# Reading a minibinder's interface with a histone-fold protein

The starting design is an 85-residue minibinder with three helices. Its target is a CBF/NF-Y/archaeal histone domain-containing protein from Emiliania huxleyi.

Target sequence: MSLPIRGVRHVMAHTISTEPRAALSEDAVEAVQVCTGEFLSLLVSEARQRVAREGRDAVTEADLLAVLNTLGFRGFTDSLKSHLQR

Starting binder: MRELLLRYADFFERFADELEAAGNPMAAERMRIAIRYLRKVIDILGDDEDLSEDERRRKRAKVRAAKAERLRERAEDDRRRRRAQ

Predicted starting complex, target first:
């Protein structure tokens, strides 16, 4: 649990809460949170595999960003980098 | 509201597609199980804003059923992964 998972979760939750007319029903929010949880778990799993192949033991913020960039999520990674560097 | 939720579903679907393309179809399926749940909730909730109390109650029951189905699918997927190891 030393990964910046809370930062990723915060960025996604903040994006949801700032949308105009974002008064989502409790059920809709829960469903998005379920998807977010799986997304984060799988992202960390991919990063751990990359780190292990490189002979390293710990996953860093740079490893998470590298996985996202490899998967083509540049826009999201820019937002996440800004958040984590604060 | 429906449009916003569909954008989230599309985002997660793209991630699942990329996982599969990267050679991890088991991870992609795990993501897709959650996406199916989200899409079912989107369909159940719809765009209707003027619902009777009975209609709201029925929609909540359908959401609970969809959540239970997602949990069953996730558990089956976990068992398949354990057997593949």
């Amino acid at each position: 649990m030393s990964l910046p998972i809370r930062g990723v979760r915060h960025v996604m939750a903040h994006t949801i809460s700032t949308e105009p007319r974002a008064a989502l029903s409790e059920d809709a929010v829960e469903a998005v949170q379920v998807c977010t949880g799986e997304f984060l778990s799988l992202l960390v799993s991919e990063a751990r595999q990359r780190v292990a192949r490189e002979g390293r033991d710990a996953v860093t913020e740079a490893d998470l960003l590298a996985v996202l960039n490899t998967l083509g999520f540049r826009g999201f990674t820019d937002s996440l980098k800004s958040h984590l560097q604060r | 509201m429906r449009e916003l939720l569909l954008r989230y579903a599309d985002f997660f679907e793209r991630f699942a597609d990329e996982l599969e393309a990267a050679g991890n179809p088991m991870a992609a399926e795990r993501m897709r199980i959650a996406i199916r749940y989200l899409r079912k909730v989107i369909d159940i909730l719809g765009d209707d804003e003027d619902l009777s109390e009975d209609e709201r109650r029925r929609k909540r029951a359908k959401v609970r059923a969809a959540k239970a189905e997602r949990l069953r699918e996730r558990a089956e997927d976990d068992r398949r992964r354990r057997r593949a190891q």

Binder helix 1 lays F11, F12 and F15 around the target's F39. Helix 2 runs along the target helix that carries A31, C35, E38 and L42, and helix 3 reaches the target's E30 and E38 with positively charged side chains.

All structures and outcomes here are computed predictions, and no affinity has been measured. Each mutant is built on and compared with the template, the best design so far.

## Helices 1 and 2

Binder R30 forms a salt bridge with target E38, hydrogen-bonds to S41 and lies against L42. What, is the predicted effect of R30->W on binding? Negative, and strongly so. No reliable bound structure emerges. Tryptophan cannot pair with the glutamate's charge, and its rigid ring may fit poorly where a flexible arm lay.

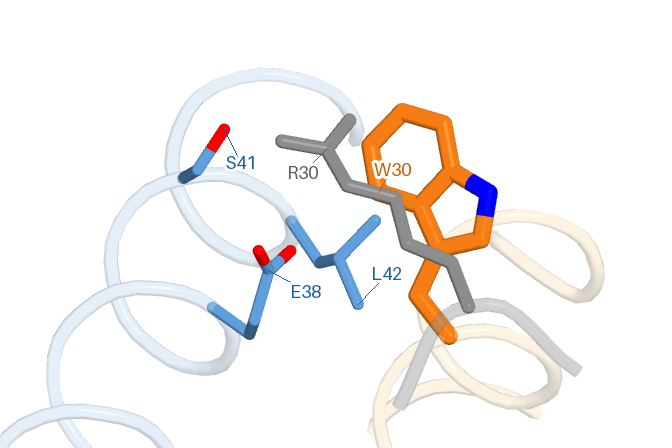
R30->W, laid onto the template's pose near target E38, S41 and L42, with the old side chain gray, the new one orange and target residues blue. These views use one predicted model apiece and draw its polar contacts as dashes; the description keeps to bonds found in a majority of the models.

Binder L5 touches target A28, R14 touches F73, N24 hydrogen-bonds to E46, and Y37 meets E30, A31 and V34. If L5->V/R14->W/N24->K/Y37->R were the only difference, would predicted binding stay the same? No, it would fall sharply. The model cannot place this mutant with confidence. Lost packing at positions 5 and 37 may contribute, but no single mutation can be blamed.

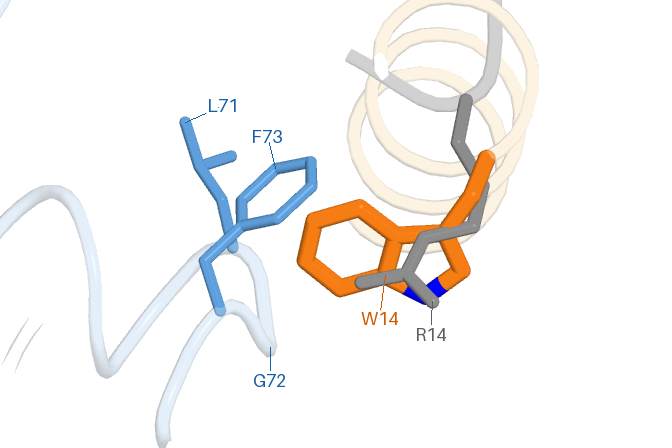
R14->W, laid onto the template's pose near target L71, G72 and F73.

Binder L38 rests on target A31 and C35. Does L38->F loosen the modelled hold? No, the hold is about the same. The ring keeps both partners and adds target V32, while binder Y37 loses target E30. There seems to be room for phenylalanine, but no net reward.

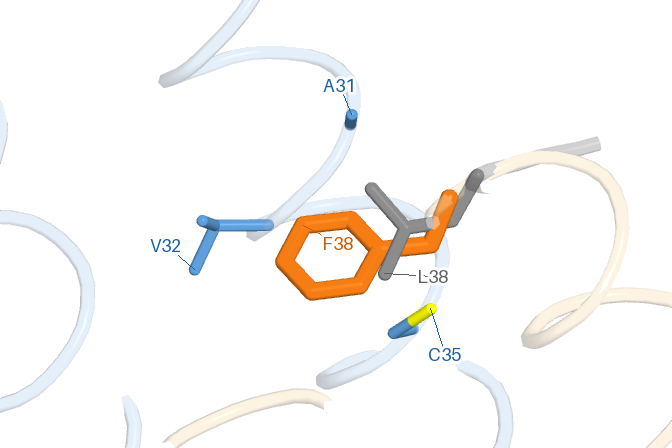
L38->F beside target A31, V32 and C35.

Binder F15 sits among target F39, L42, L71 and F73. What is the verdict on F15->Y? Neutral, with predicted binding little changed. Tyrosine hydrogen-bonds to the backbone of target L42 and L43 but loses F73. The new bonds may just repay the cost of burying a hydroxyl.

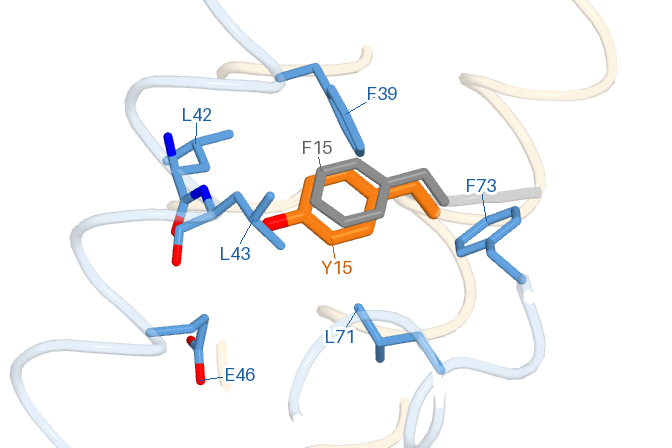
F15->Y among target F39, L42, L43, E46, L71 and F73.

Binder M31 nestles against target C35, E38, F39 and L42. Is predicted binding enhanced by M31->Q? No, it is essentially unaltered, and the starting design remains the template. Glutamine still touches target F39 and hydrogen-bonds to the backbone of C35 and F39. Similar in length to methionine, it apparently trades greasy contact for polar contact evenly.

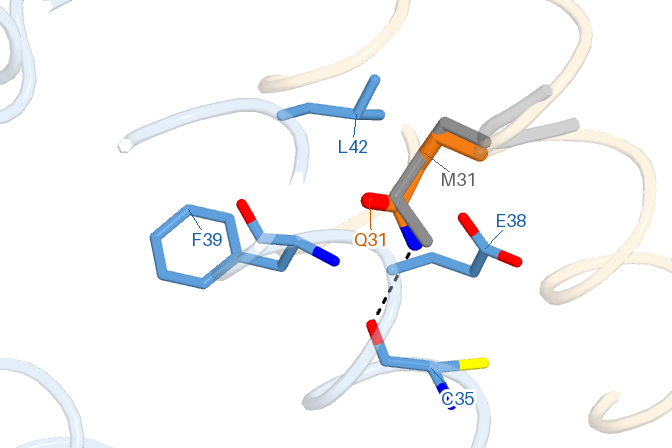
M31->Q beside target C35, E38, F39 and L42.

## Around the target's C35 and E38

Binder Y8 touches target V32, A34 touches C35 and E38, L45 touches A28, and R70 lies on V34 while pairing with E38. What would you expect Y8->L/A34->M/L45->A/R70->I to do to binding? Weaken it, the prediction says. L8 keeps target V32, M34 adds V34, and A45 meets L24 instead of A28. I70 has no steady partner, and binder R30 loses target S41 and L42. The missing salt bridge is a plausible cause, though these mutations cannot be separated.

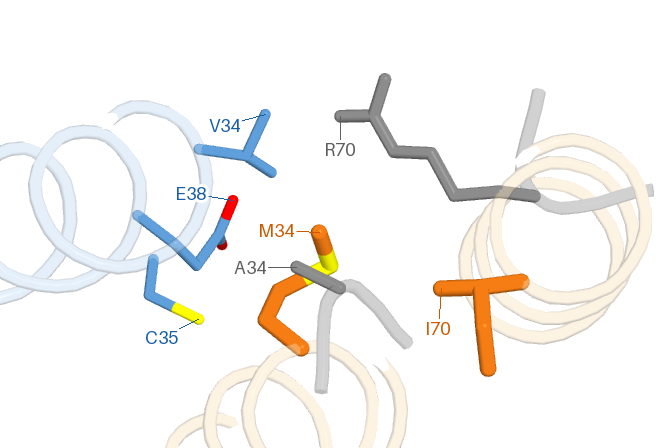
A34->M and R70->I near target V34, C35 and E38.

Binder M31 and A34 both contact target C35 and E38, while Y37 and V41 share target A31. What is the predicted effect of M31->L/A34->P/Y37->R/V41->A? Very negative. No dependable pose is found. Proline lacks the backbone NH that a helix needs, making it a suspect, but the other mutations also alter this face.

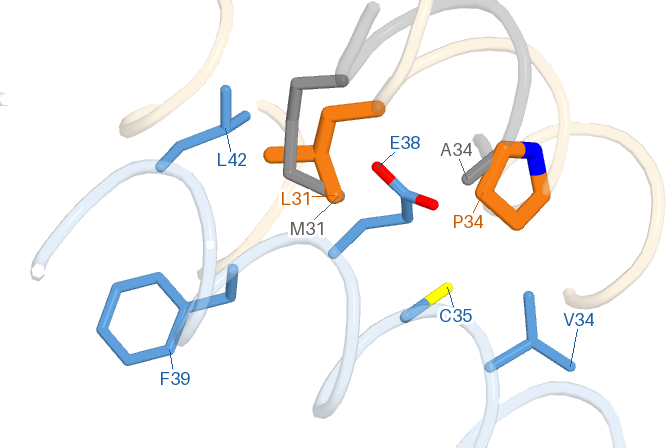
M31->L and A34->P near target V34, C35, E38, F39 and L42.

Binder M1 and M26 have no steady target partners, M31 lies against target C35, E38, F39 and L42, and R70 meets V34 and E38. With M1->S/M26->F/M31->Q/R70->Y, would predicted binding stay the same? No, it would increase, and this mutant becomes the template. S1 grazes target E19, A23 and L24, while F26 makes no lasting contact. Q31 bonds to the target backbone as before, and Y70 rests on target V34 and hydrogen-bonds to E38. Tyrosine may suit this mixed greasy and acidic spot, but its share of the gain is unknown.

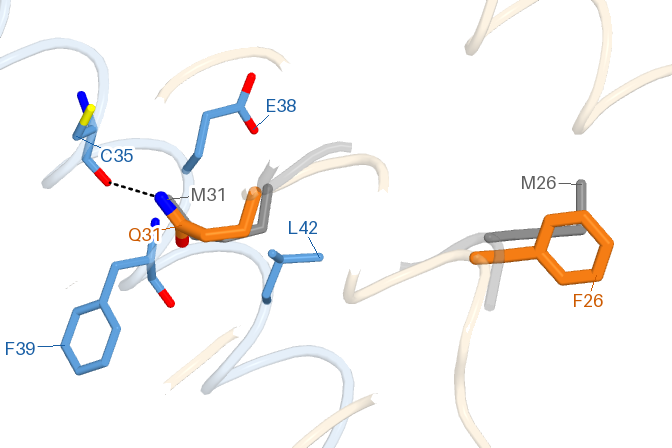
M31->Q and M26->F, with target C35, E38, F39 and L42.

In the new template, binder A34 still sits against target C35 and E38. Does A34->I reduce the modelled hold? Yes, severely. The complex no longer forms convincingly. Isoleucine branches right beside the backbone and probably needs more room than the helices leave.

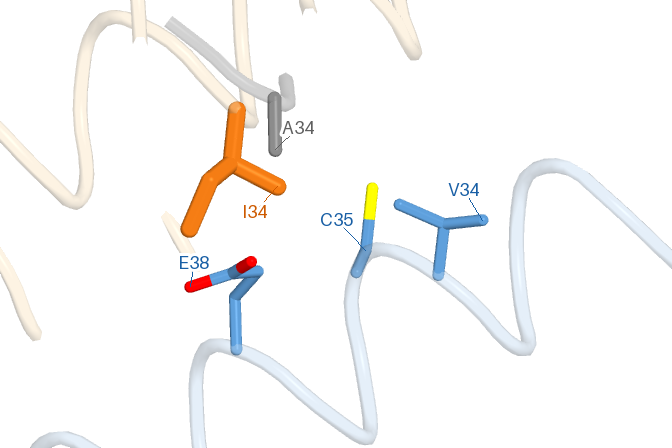
A34->I beside target V34, C35 and E38.

Binder Q31 touches target F39 and bonds to the backbone of C35 and F39. What is the verdict on Q31->Y? Unfavourable, with much weaker predicted binding. Tyrosine contacts target C35, E38, F39 and L42, but binder F11 and F12 both lose target F39. The ring seems to gain its own contacts by pushing helix 1 aside.

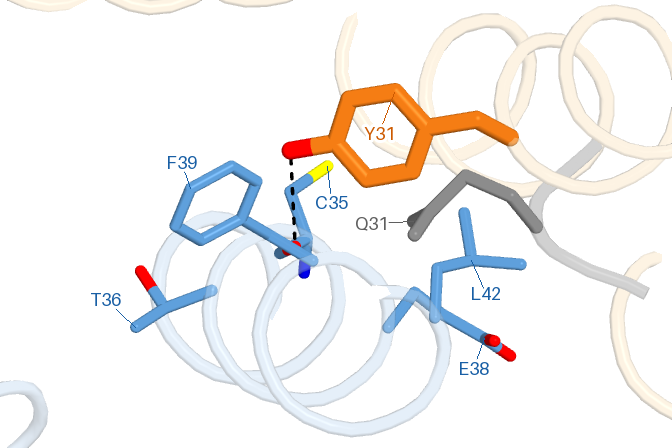
Q31->Y among target C35, T36, E38, F39 and L42.

Consider binder Q31 again, with its bonds to the target backbone. Is predicted binding enhanced by the reversal, Q31->M? No, it is much the same. Methionine regains its packing against target C35, E38, F39 and L42. Either slender side chain serves, which suggests that the template's advantage lies in its other mutations.

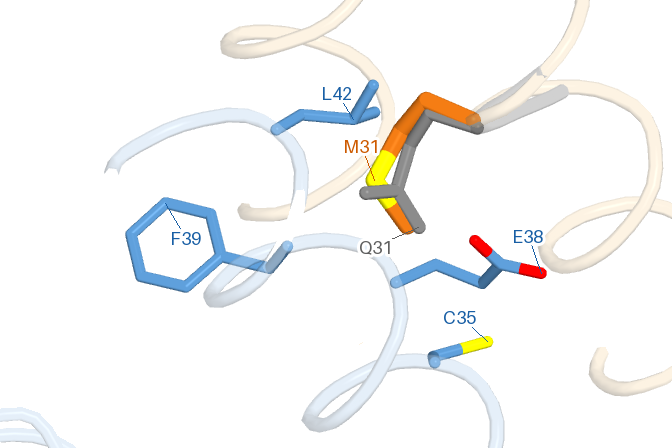
Q31->M beside target C35, E38, F39 and L42.

## The aromatic face of helix 1

Binder F11 now contacts target M12, I16, F39 and F73. What would you expect of F11->Q? Binding is predicted to weaken. Glutamine only brushes target F73 and F76, and binder R14 loses its packing on F73 too. A polar amide is probably a poor filler for this hydrophobic patch.

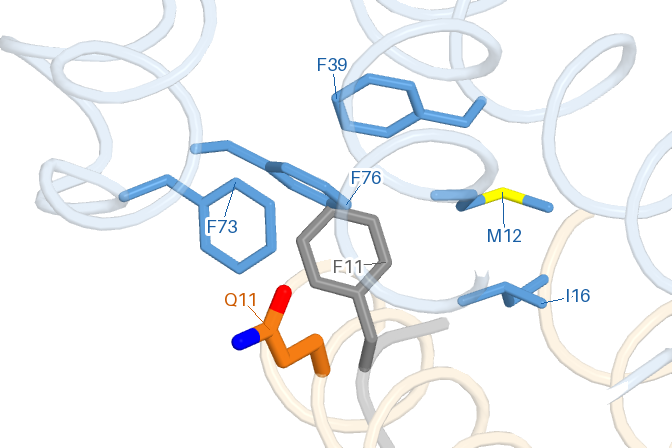
F11->Q near target M12, I16, F39, F73 and F76.

Binder L4 touches target S17 and L24, F11 occupies that same patch, F12 meets M12, C35, T36 and F39, and A27 grazes L42 and E46. What is the predicted effect of L4->D/F11->W/F12->S/A27->V? Heavily negative. The model settles on no trustworthy arrangement. Aspartate and serine remove hydrophobic surface and tryptophan adds bulk, so several causes are possible.

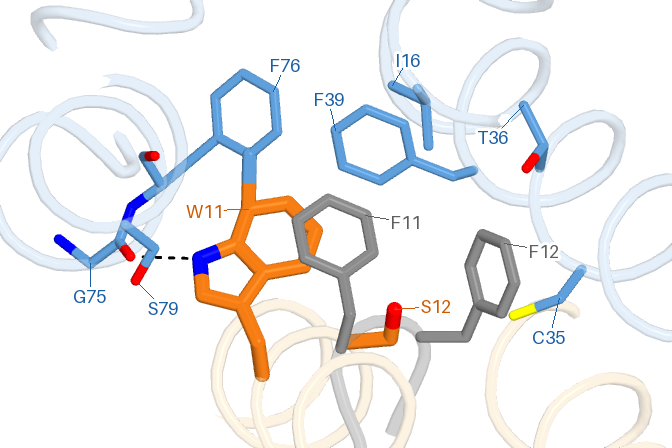
F11->W and F12->S near target I16, C35, T36, F39, G75, F76 and S79.

## The rim and the middle of helix 2

Binder E49 lies in a loop, without steady target contact. If E49->D were the only difference, would predicted binding stay the same? Yes, roughly. Aspartate keeps the charge and likewise stays clear of the target.

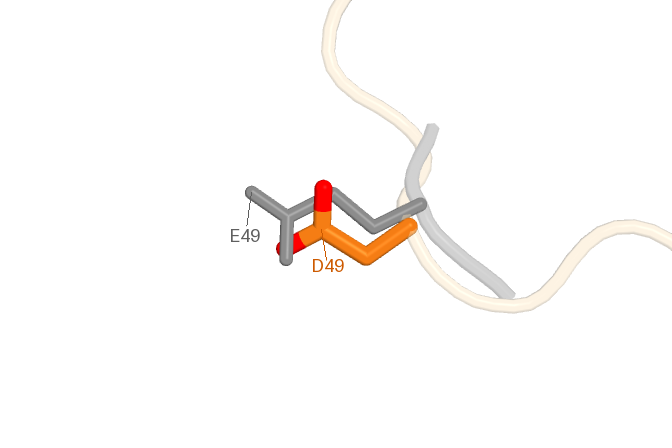
E49->D, with no target residue close enough to be drawn.

Return to binder A34, against target C35 and E38. Does A34->L reduce the modelled hold? Yes, drastically, leaving no credible pose. Leucine favors helices, so crowding is a likelier explanation than helix disruption. Both branched side chains fare badly here, whereas flexible methionine at least allowed a pose, albeit in a mutant predicted to bind less well.

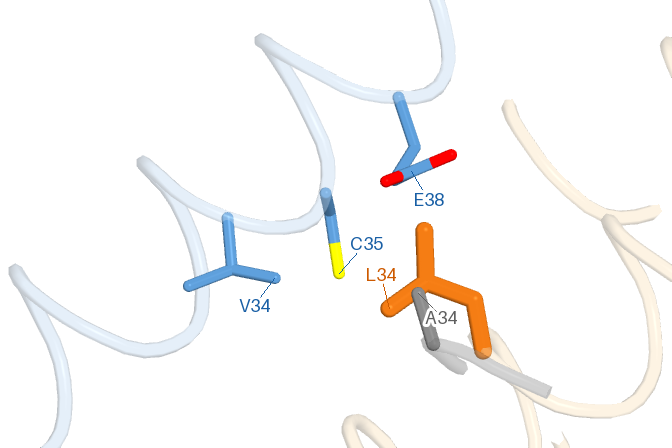
A34->L beside target V34, C35 and E38.

Binder R74, once salt-bridged to target E38, only skims it in this template. What is the verdict on R74->N? Neutral, with no clear change in predicted binding. Asparagine skims the same residue. With binder R30 and Y70 already engaging that glutamate, this charge appears dispensable.

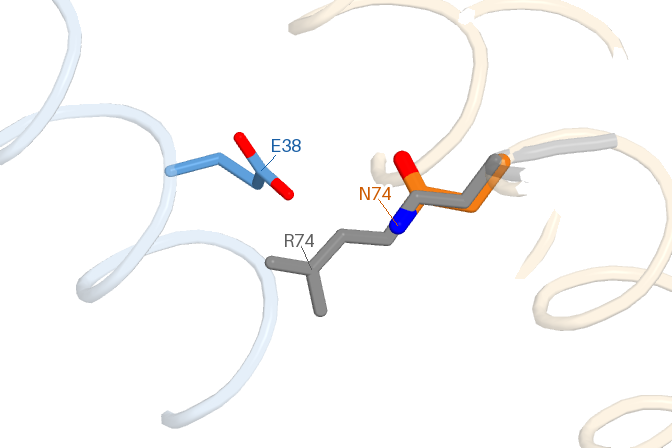
R74->N near target E38.

Binder L38 still lies on target A31 and C35. Is predicted binding enhanced by L38->W? No, it is greatly diminished. Tryptophan touches target A31 and V32 but loses C35. Binder Y8 also loses target V32, E18 loses L71, and Q31 loses its bond to C35. A site that accepts phenylalanine is apparently wedged open by the larger double ring.

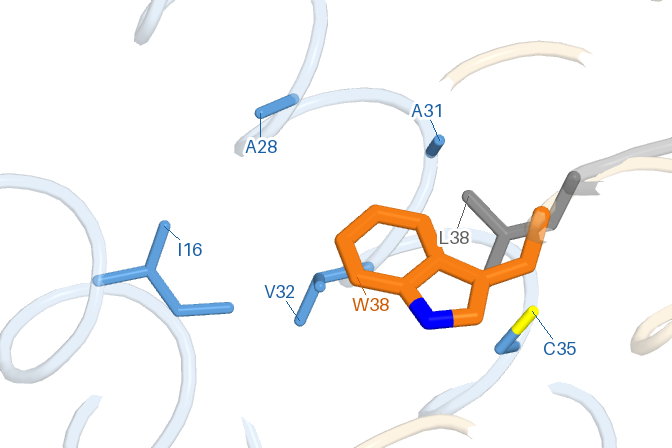
L38->W among target I16, A28, A31, V32 and C35.

Binder I35 makes only glancing contact with target C35. What would you expect I35->Q to do to binding? Next to nothing, according to the prediction. Glutamine's contact is just as faint, so this position probably contributes little to the interface.

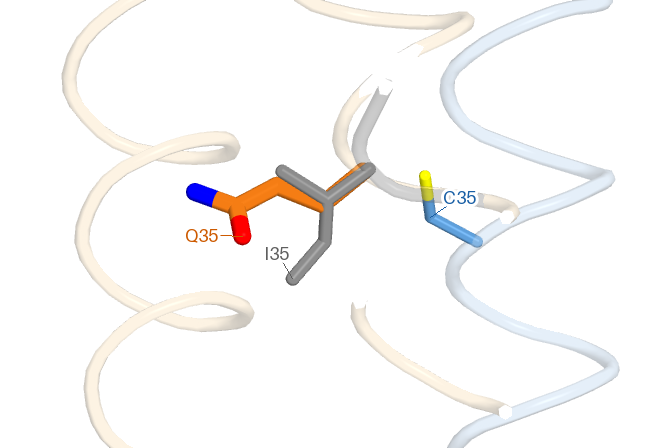
I35->Q near target C35.

Binder E18 lies against target L71 and F73. What is the predicted effect of E18->G? Positive, and the mutant becomes the template. Glycine hardly reaches target L71, but binder F15 gains target L43, while binder A34 loses target E38. Removing a charge from a hydrophobic surface may let helix 1 settle closer, though the contacts do not establish this.

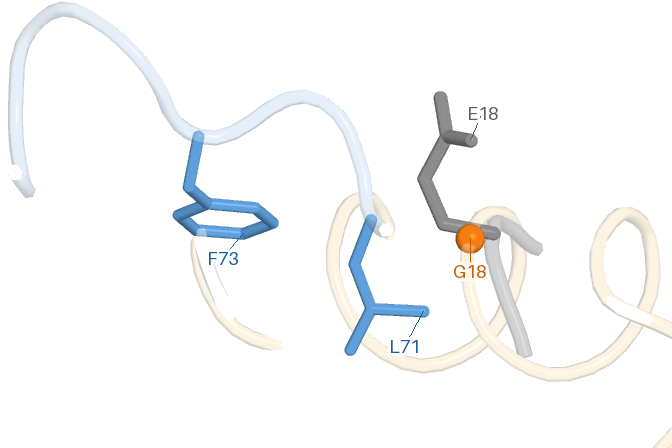
E18->G near target L71 and F73.

## What this target wants

The best design carries M1->S/E18->G/M26->F/M31->Q/R70->Y. It has a confidently modelled interface and is predicted to bind far better than the start.

Final binder: SRELLLRYADFFERFADGLEAAGNPFAAERQRIAIRYLRKVIDILGDDEDLSEDERRRKRAKVRAAKAEYLRERAEDDRRRRRAQ

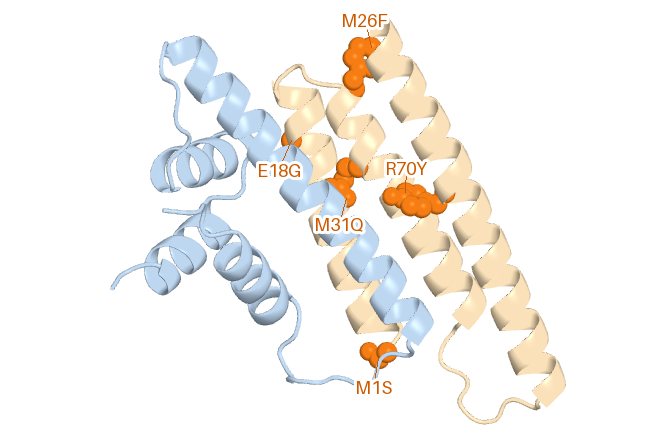
The final complex, with the target pale blue, the binder pale orange and side chains that differ from the start as orange spheres.

The predictions favor aromatic residues at binder positions 11, 12 and 15, gathered around target F39 and its hydrophobic neighbours. Phenylalanine beats glutamine at 11, tyrosine is tolerated at 15, and the case for F12 rests mainly on its contacts. Nearby, glycine is preferred to glutamate at 18.

Along binder helix 2, they favor a close fit: arginine at 30 to pair with target E38, slender methionine or glutamine at 31, alanine at 34 against target C35, and leucine or phenylalanine at 38 over target A31. On helix 3, binder K67 pairs with target E30 and Y70 spans target V34 and E38, although neither is tested alone. Binder positions 35, 49 and 74 accept the substitutions tried.

What the predictions mainly discourage is excess bulk on helix 2: tryptophan at 30 or 38, tyrosine at 31, and leucine or isoleucine at 34. A larger side chain can make new contacts of its own and still cost its neighbours theirs.